# Editing a minibinder against small ribosomal subunit protein bS6

The target was small ribosomal subunit protein bS6 from Salinispora arenicola.

Target sequence: MRHYEIMVILDSSLEERTVAPSLDTYLNVIRTAGGSVEKTDVWGRRRLAYEIDKKTEGIYAVIDLQATPAAVAELERQLRLNESVLRTKVIRPEVR

Starting binder sequence: PPFYRKYYALYFIMKDMIEELGKKARSRKELLKIYRKAVEHLVEEFGVDRSIAEELLEAVLAQ

Folding the sequences together gives this model.
Amino acid sequence: MRHYEIMVILDSSLEERTVAPSLDTYLNVIRTAGGSVEKTDVWGRRRLAYEIDKKTEGIYAVIDLQATPAAVAELERQLRLNESVLRTKVIRPEVR
Amino acid sequence: PPFYRKYYALYFIMKDMIEELGKKARSRKELLKIYRKAVEHLVEEFGVDRSIAEELLEAVLAQ
């Protein structure tokens, strides 16, 4: 198990209050693999410095995890299938 | 660990801005404008203290 941070940028048309619950359903990938979610920090709406999918703003959230690399990769894969997710990034891999 | 460990998400945001906006720079003058713009973006949109935003930029450029 390693500490990971993952950043997610979501479509700004979503209600900010729904972001953490929506992410939590994806986070079961982590829990099922024996990991844990240490924090889900929704930063809120921000202007983007450049367009992503023709969007000029997004909702930023940062999630702190204890997980295996495989579980994080699967979480990232599932998030990227959601059309409301503009960007995902594993920010803090400990190795490589 | 680097000084930016507690600012990892902000470090990535700075790095991403520099990489993506920098693709359009055709001169050092344009690149310096992008650096200033990236610092201002973190201060204005993310509420980051300017001195911290400048340290994050320096960390990105050192990598």

All structures and effects on binding described here were computed, not measured.

## Round 1: Y8D and A9W

Y8D and A9W altered the binder's first helix, where Tyr8 grazed target Glu5 and Ile91, and Ala9 rested against target Trp43. The predicted effect was negative, and the starting sequence remained the working design. Asp8 formed a salt bridge with target Arg96, and Trp9 spread across the target's strands, but binder Leu10, Phe12 and Ile13 each lost some packing. The bulky indole may have displaced its neighbours.

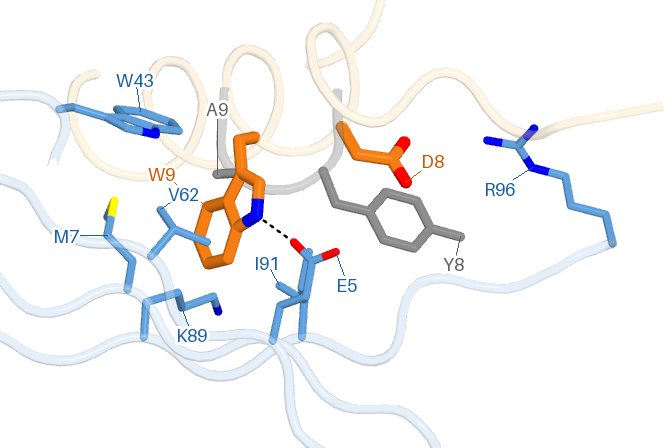
A9W and Y8D near target Glu5, Met7, Trp43 and Arg96, with old side chains gray, new ones orange and target residues blue. Dashes in these pictures mark polar contacts in a single prediction; the text goes by what most predictions agree on, which may be fewer bonds.

## Round 2: P1L and Y8S

P1L changed the binder's first residue, which had no lasting target contact, and Y8S replaced the tyrosine grazing target Glu5 and Ile91. Computed binding went up slightly, and both edits were kept. Leu1 stayed free, while Ser8 hydrogen-bonded to target Glu5, suggesting that a small hydroxyl suited this polar spot.

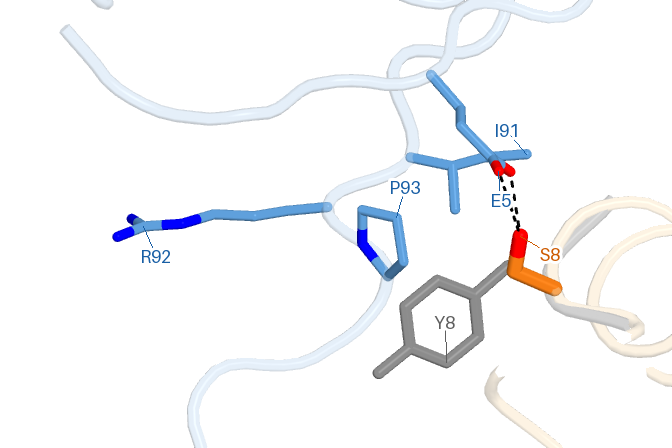
Y8S beside target Glu5, Ile91, Arg92 and Pro93.

## Round 3: Y4D and H41W

Y4D removed a loop tyrosine hydrogen-bonded to target Glu94. H41W replaced a second-helix histidine that bonded to the backbone of target Arg47 and touched Leu48 and Ala49. The pair was predicted to be strongly deleterious and was dropped. Asp4 made no stable contact. Trp41 kept the histidine's partners and reached target Tyr60, but binder Ala9 and Ile13 left target Trp43. Either the lost hydrogen bond or the added bulk could have been responsible.

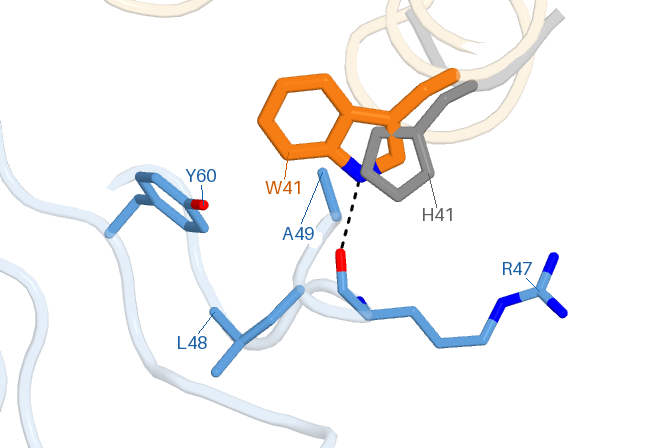
H41W beside target Arg47, Leu48, Ala49 and Tyr60.

## Round 4: E45W and Q63W

E45W replaced a second-helix glutamate that hydrogen-bonded to target Arg46 and Arg47 and formed a salt bridge with the latter. Q63W changed the binder's last residue, outside the interface. Computed binding fell sharply, so neither was retained. Trp63 found no partner, and Trp45 merely leaned on target Arg47. Losing the polar links was probably costly.

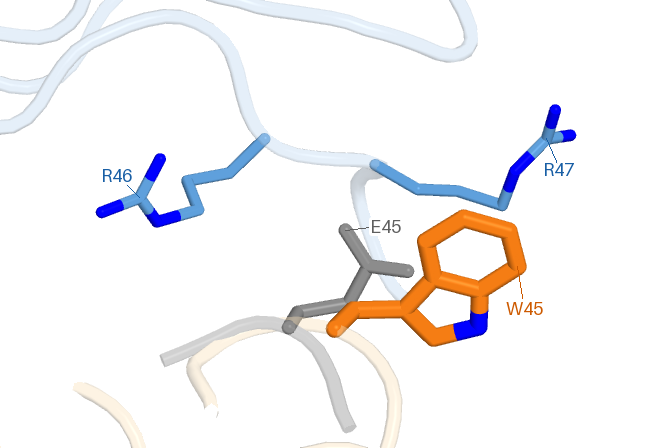
E45W beside target Arg46 and Arg47.

## Round 5: Y7W and H41Y

Y7W changed a first-helix residue with no regular partner, while H41Y replaced the histidine lying along target Arg47, Leu48 and Ala49. The result was expected to be a stronger binder and became the working design. Trp7 stayed unengaged, but Tyr41 packed along that same stretch and hydrogen-bonded to target Tyr60 and the backbone of Arg47 and Ala49. A ring tipped with a hydroxyl plausibly suited this site, though the edit was not tested alone.

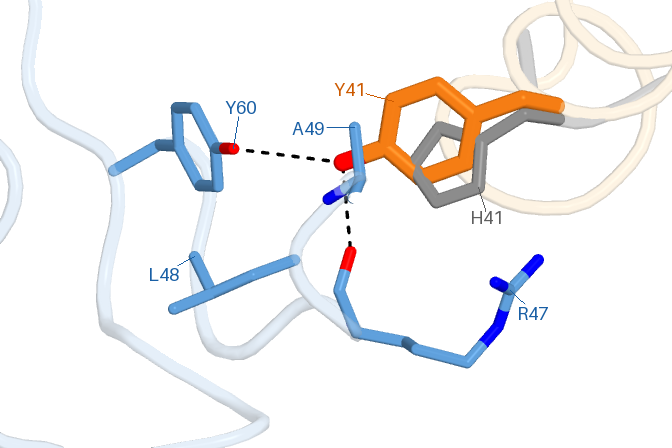
H41Y among target Arg47, Leu48, Ala49 and Tyr60.

## Round 6: Y11K

Y11K replaced a first-helix tyrosine that had no persistent target contact. The edit was predicted to be beneficial and was carried forward. Lys11 formed a salt bridge with target Glu94, binder Ser8 bonded to that residue's backbone, and binder Trp7 and Glu55 engaged target Arg96. A complementary charge appeared to help secure the target's C-terminal loop.

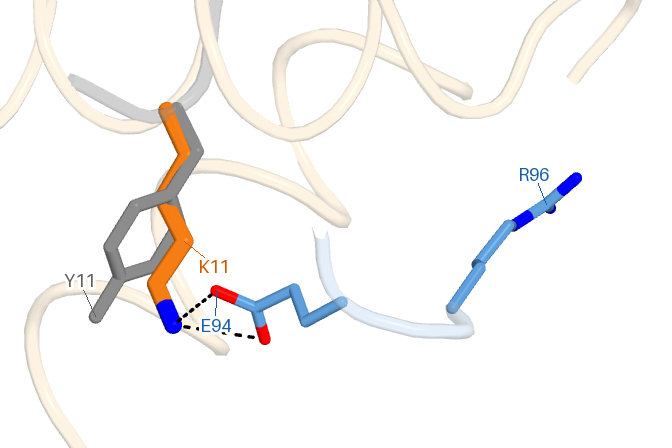
Y11K near target Glu94 and Arg96.

## Round 7: D16E

D16E lengthened a first-helix aspartate that packed against and hydrogen-bonded to target Tyr50 and formed a salt bridge with target Arg87. Computed binding went down, so aspartate stayed. Glu16 preserved those interactions, leaving no clear local explanation. Binder Trp7 and Glu55 both lost target Arg96, perhaps because the extra methylene shifted the binder.

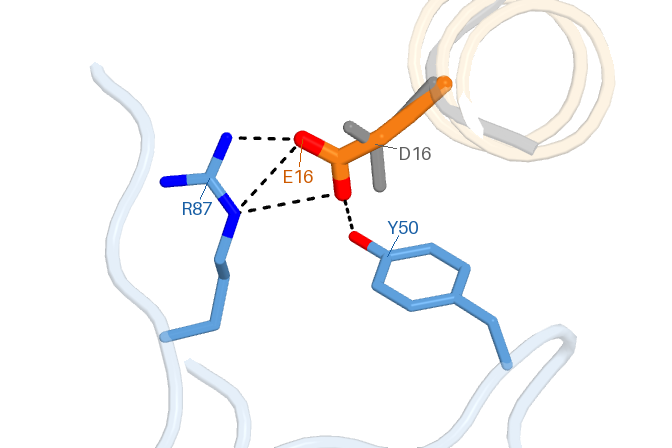
D16E beside target Tyr50 and Arg87.

## Round 8: M17I and F46W

M17I changed a first-helix residue touching target Ala49, and F46W enlarged a second-helix ring nestled against target Trp43, Arg46 and Tyr60. The predicted effect was strongly negative, and both were discarded. The new side chains kept the same partners, but binder Tyr41 and Glu45 lost hydrogen bonds to target Ala49 and Arg46, respectively. A larger ring or a branched side chain may have disturbed the fit.

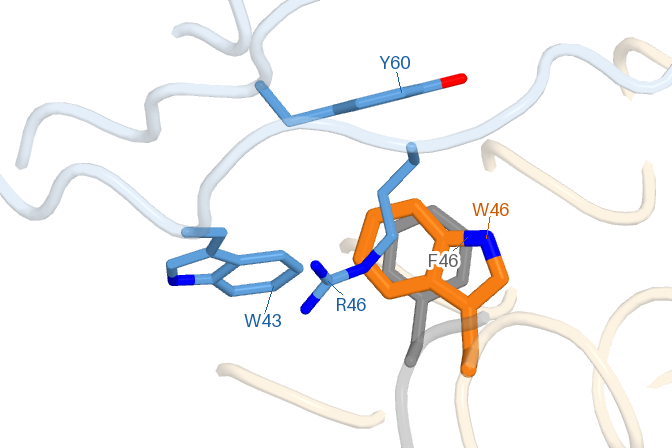
F46W among target Trp43, Arg46 and Tyr60.

## Round 9: Y41M and E45Q

Y41M removed the tyrosine bonded to the backbone of target Arg47 and Ala49, while E45Q neutralized the glutamate contacting target Arg46 and Arg47. This variant was expected to be a weaker binder and was set aside. Gln45 retained the glutamate's hydrogen bonds, whereas Met41 offered only packing. The tyrosine's missing hydrogen bonds were therefore the likelier cause.

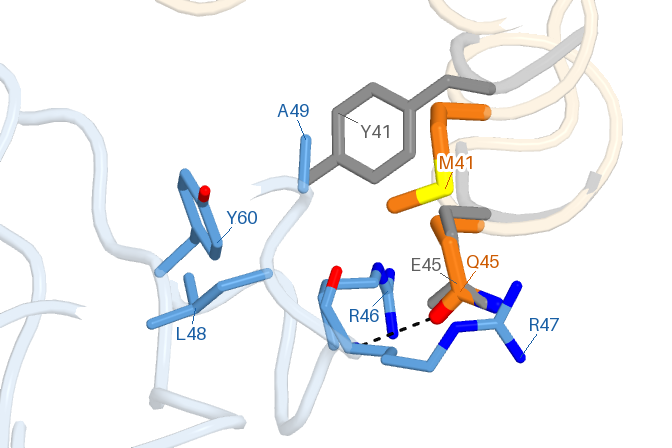
Y41M and E45Q near target Arg46, Arg47, Leu48 and Ala49.

## Round 10: F46D

F46D put a short acid in place of the ring lying against target Trp43, Arg46 and Tyr60. Computed binding dropped steeply, and phenylalanine was retained. Asp46 formed a salt bridge with target Arg46, but the aromatic packing vanished, as did contacts with target Glu94 and Arg96. A charge pair apparently could not replace a ring covering nonpolar surface.

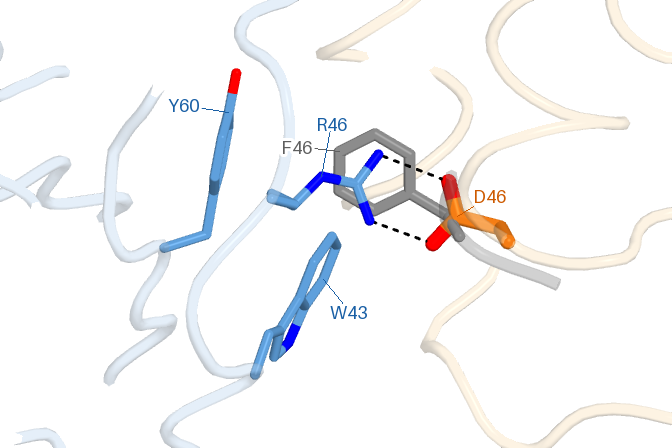
F46D beside target Trp43, Arg46 and Tyr60.

## Round 11: K6F and E45R

K6F replaced a loop lysine that, in this comparison, only brushed target Glu5 and Trp43. E45R reversed the charge facing target Arg46 and Arg47. The pair was predicted to be roughly neutral, leaving the working design unchanged. Phe6 spread over target strand residues including Asp41, Trp43 and Val62. Arg45 kept its backbone bond to target Arg46 but brought positive charge near Arg47. Better packing and repulsion may have cancelled.

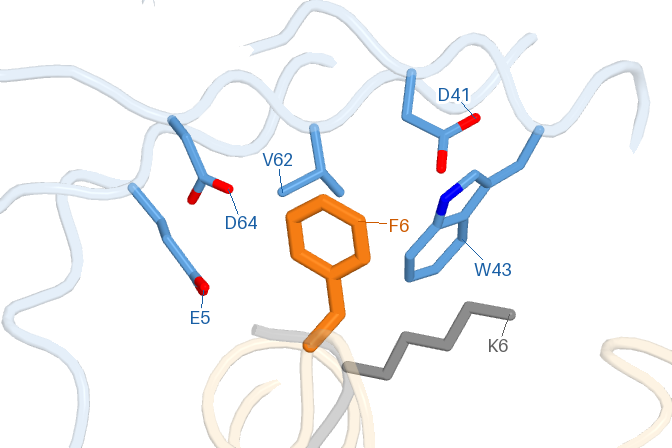
K6F near target Glu5, Asp41, Trp43, Val62 and Asp64.

## Round 12: S8E and E20F

In the first helix, S8E replaced the serine touching target Pro93 and bonding to the Glu94 backbone, and E20F changed a residue resting on target Tyr50. The predicted effect was negative, and neither was adopted. Both positions kept their packing, but the serine's hydrogen bond and the salt bridges to target Glu94 and Arg96 disappeared. Binder Glu8 may have repelled target Glu94.

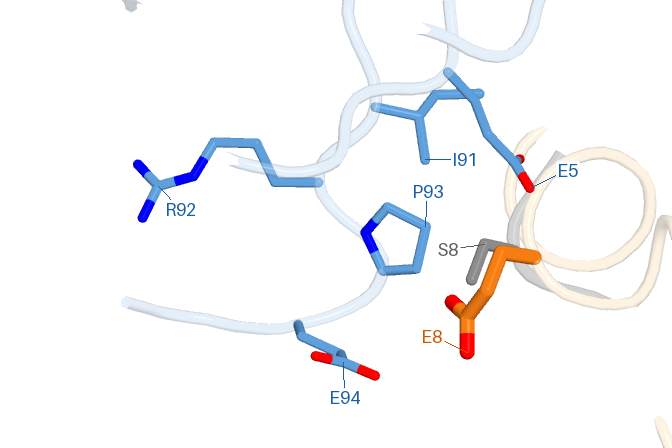
S8E near target Glu5, Pro93 and Glu94.

## Round 13: K11Y and E45N

K11Y reverted the lysine paired with target Glu94, and E45N shortened and neutralized the residue contacting target Arg46 and Arg47. Computed binding decreased, so the working design stood. Asn45 maintained the hydrogen bonds, but Tyr11 had no partner, and binder Trp7 and Ser8 lost contacts with the target's C-terminal loop. This mirrored round 6 and pointed to the missing lysine.

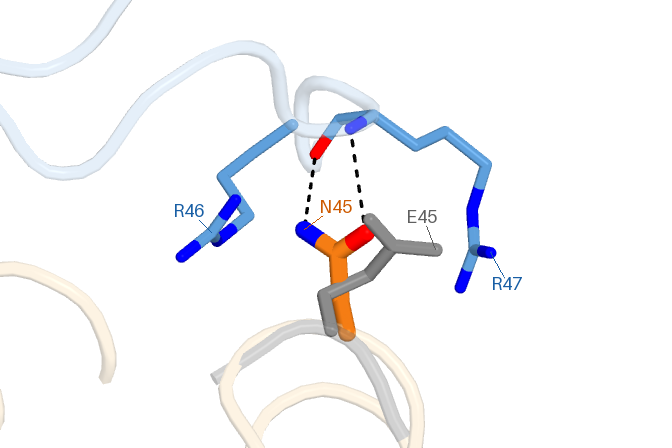
E45N beside target Arg46 and Arg47.

## Round 14: A9T and E45N

A9T enlarged the alanine that now touched target Val62, and E45N again replaced the glutamate at target Arg46 and Arg47. The combination was predicted to be slightly beneficial and was kept. Thr9 hydrogen-bonded to target Glu5 and packed against Met7, Val62 and Ile91, while binder Asn45 held both arginines. Threonine's hydroxyl and methyl seemed to match this mixed surface without tryptophan's bulk.

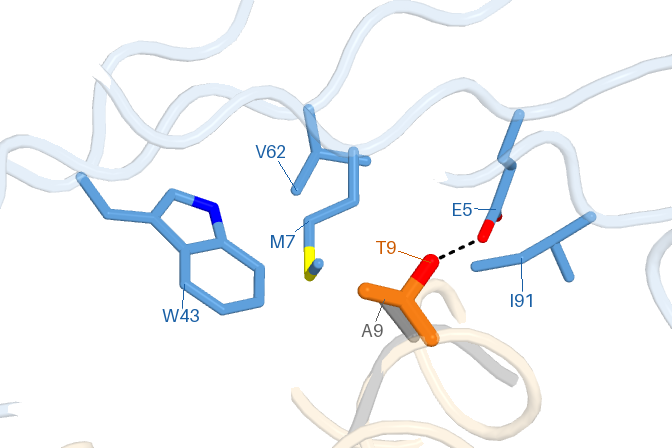
A9T among target Glu5, Met7, Val62 and Ile91.

## Round 15: Y4E and K6Y

Y4E replaced a loop tyrosine now just skimming target Arg96. K6Y replaced the lysine, which here touched target Trp43 and Val62 and formed a salt bridge with Asp64. Computed binding rose slightly, and both edits joined the working design. Glu4 had no stable partner. Tyr6 gave up the salt bridge but kept the packing and hydrogen-bonded to target Asp41. As in round 11, a ring appeared to fit here, though its contribution was not isolated.

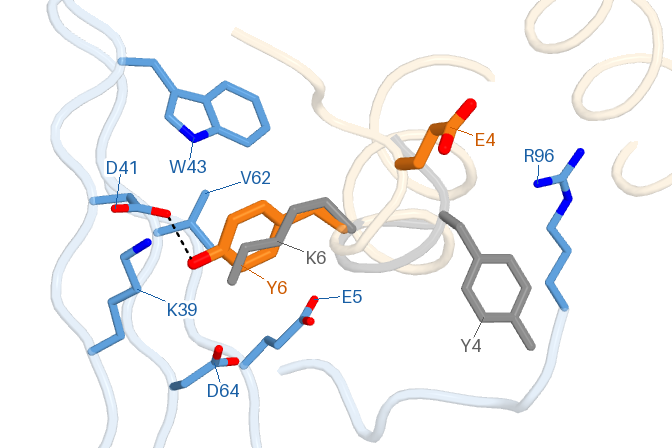
K6Y and Y4E with target Asp41, Trp43, Val62, Asp64 and Arg96.

## The resulting design and the target's preferences

The best design came from round 15 and carried P1L, Y4E, K6Y, Y7W, Y8S, A9T, Y11K, H41Y and E45N. It was expected to be a far stronger binder than the start, and its interface was predicted with confidence.

Final binder sequence: LPFERYWSTLKFIMKDMIEELGKKARSRKELLKIYRKAVEYLVENFGVDRSIAEELLEAVLAQ

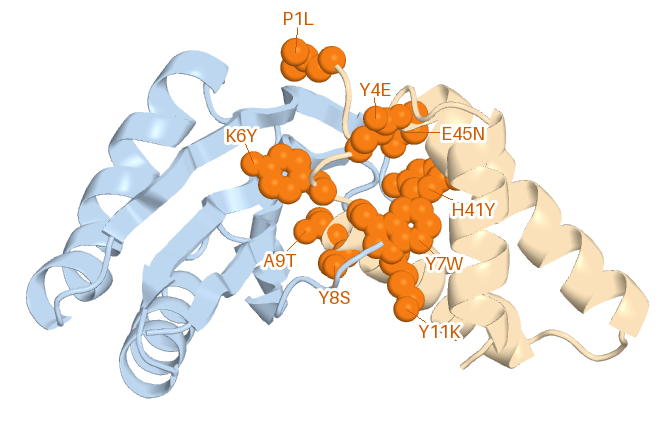
The whole final complex, with the target pale blue, the binder pale orange and side chains that differ from the start as orange spheres.

The predictions favored hydrophobic binder residues Leu10, Phe12, Ile13 and Phe46 over the patch formed by target Met7, Trp43, Tyr60 and Ile91. Around this core, they favored tyrosine at binder position 41 for bonding to the target backbone, aspartate at 16 for target Tyr50 and Arg87, and lysine at 11 for target Glu94. Weaker evidence, from paired edits, supported small hydroxyl-bearing side chains at binder positions 8 and 9 and an aromatic ring at 6. Binder position 45 appeared to need a polar residue that preserved hydrogen bonding, though not necessarily a negative charge.

The predictions disfavored aspartate at binder position 46 and a longer acid at 16. Designs with tryptophan at 9, 41, 45 or 46, methionine at 41, or an acid at 8 also fared worse, although each carried a second edit. Overall, the predictions favored side chains that added a matching polar contact without crowding the existing fit.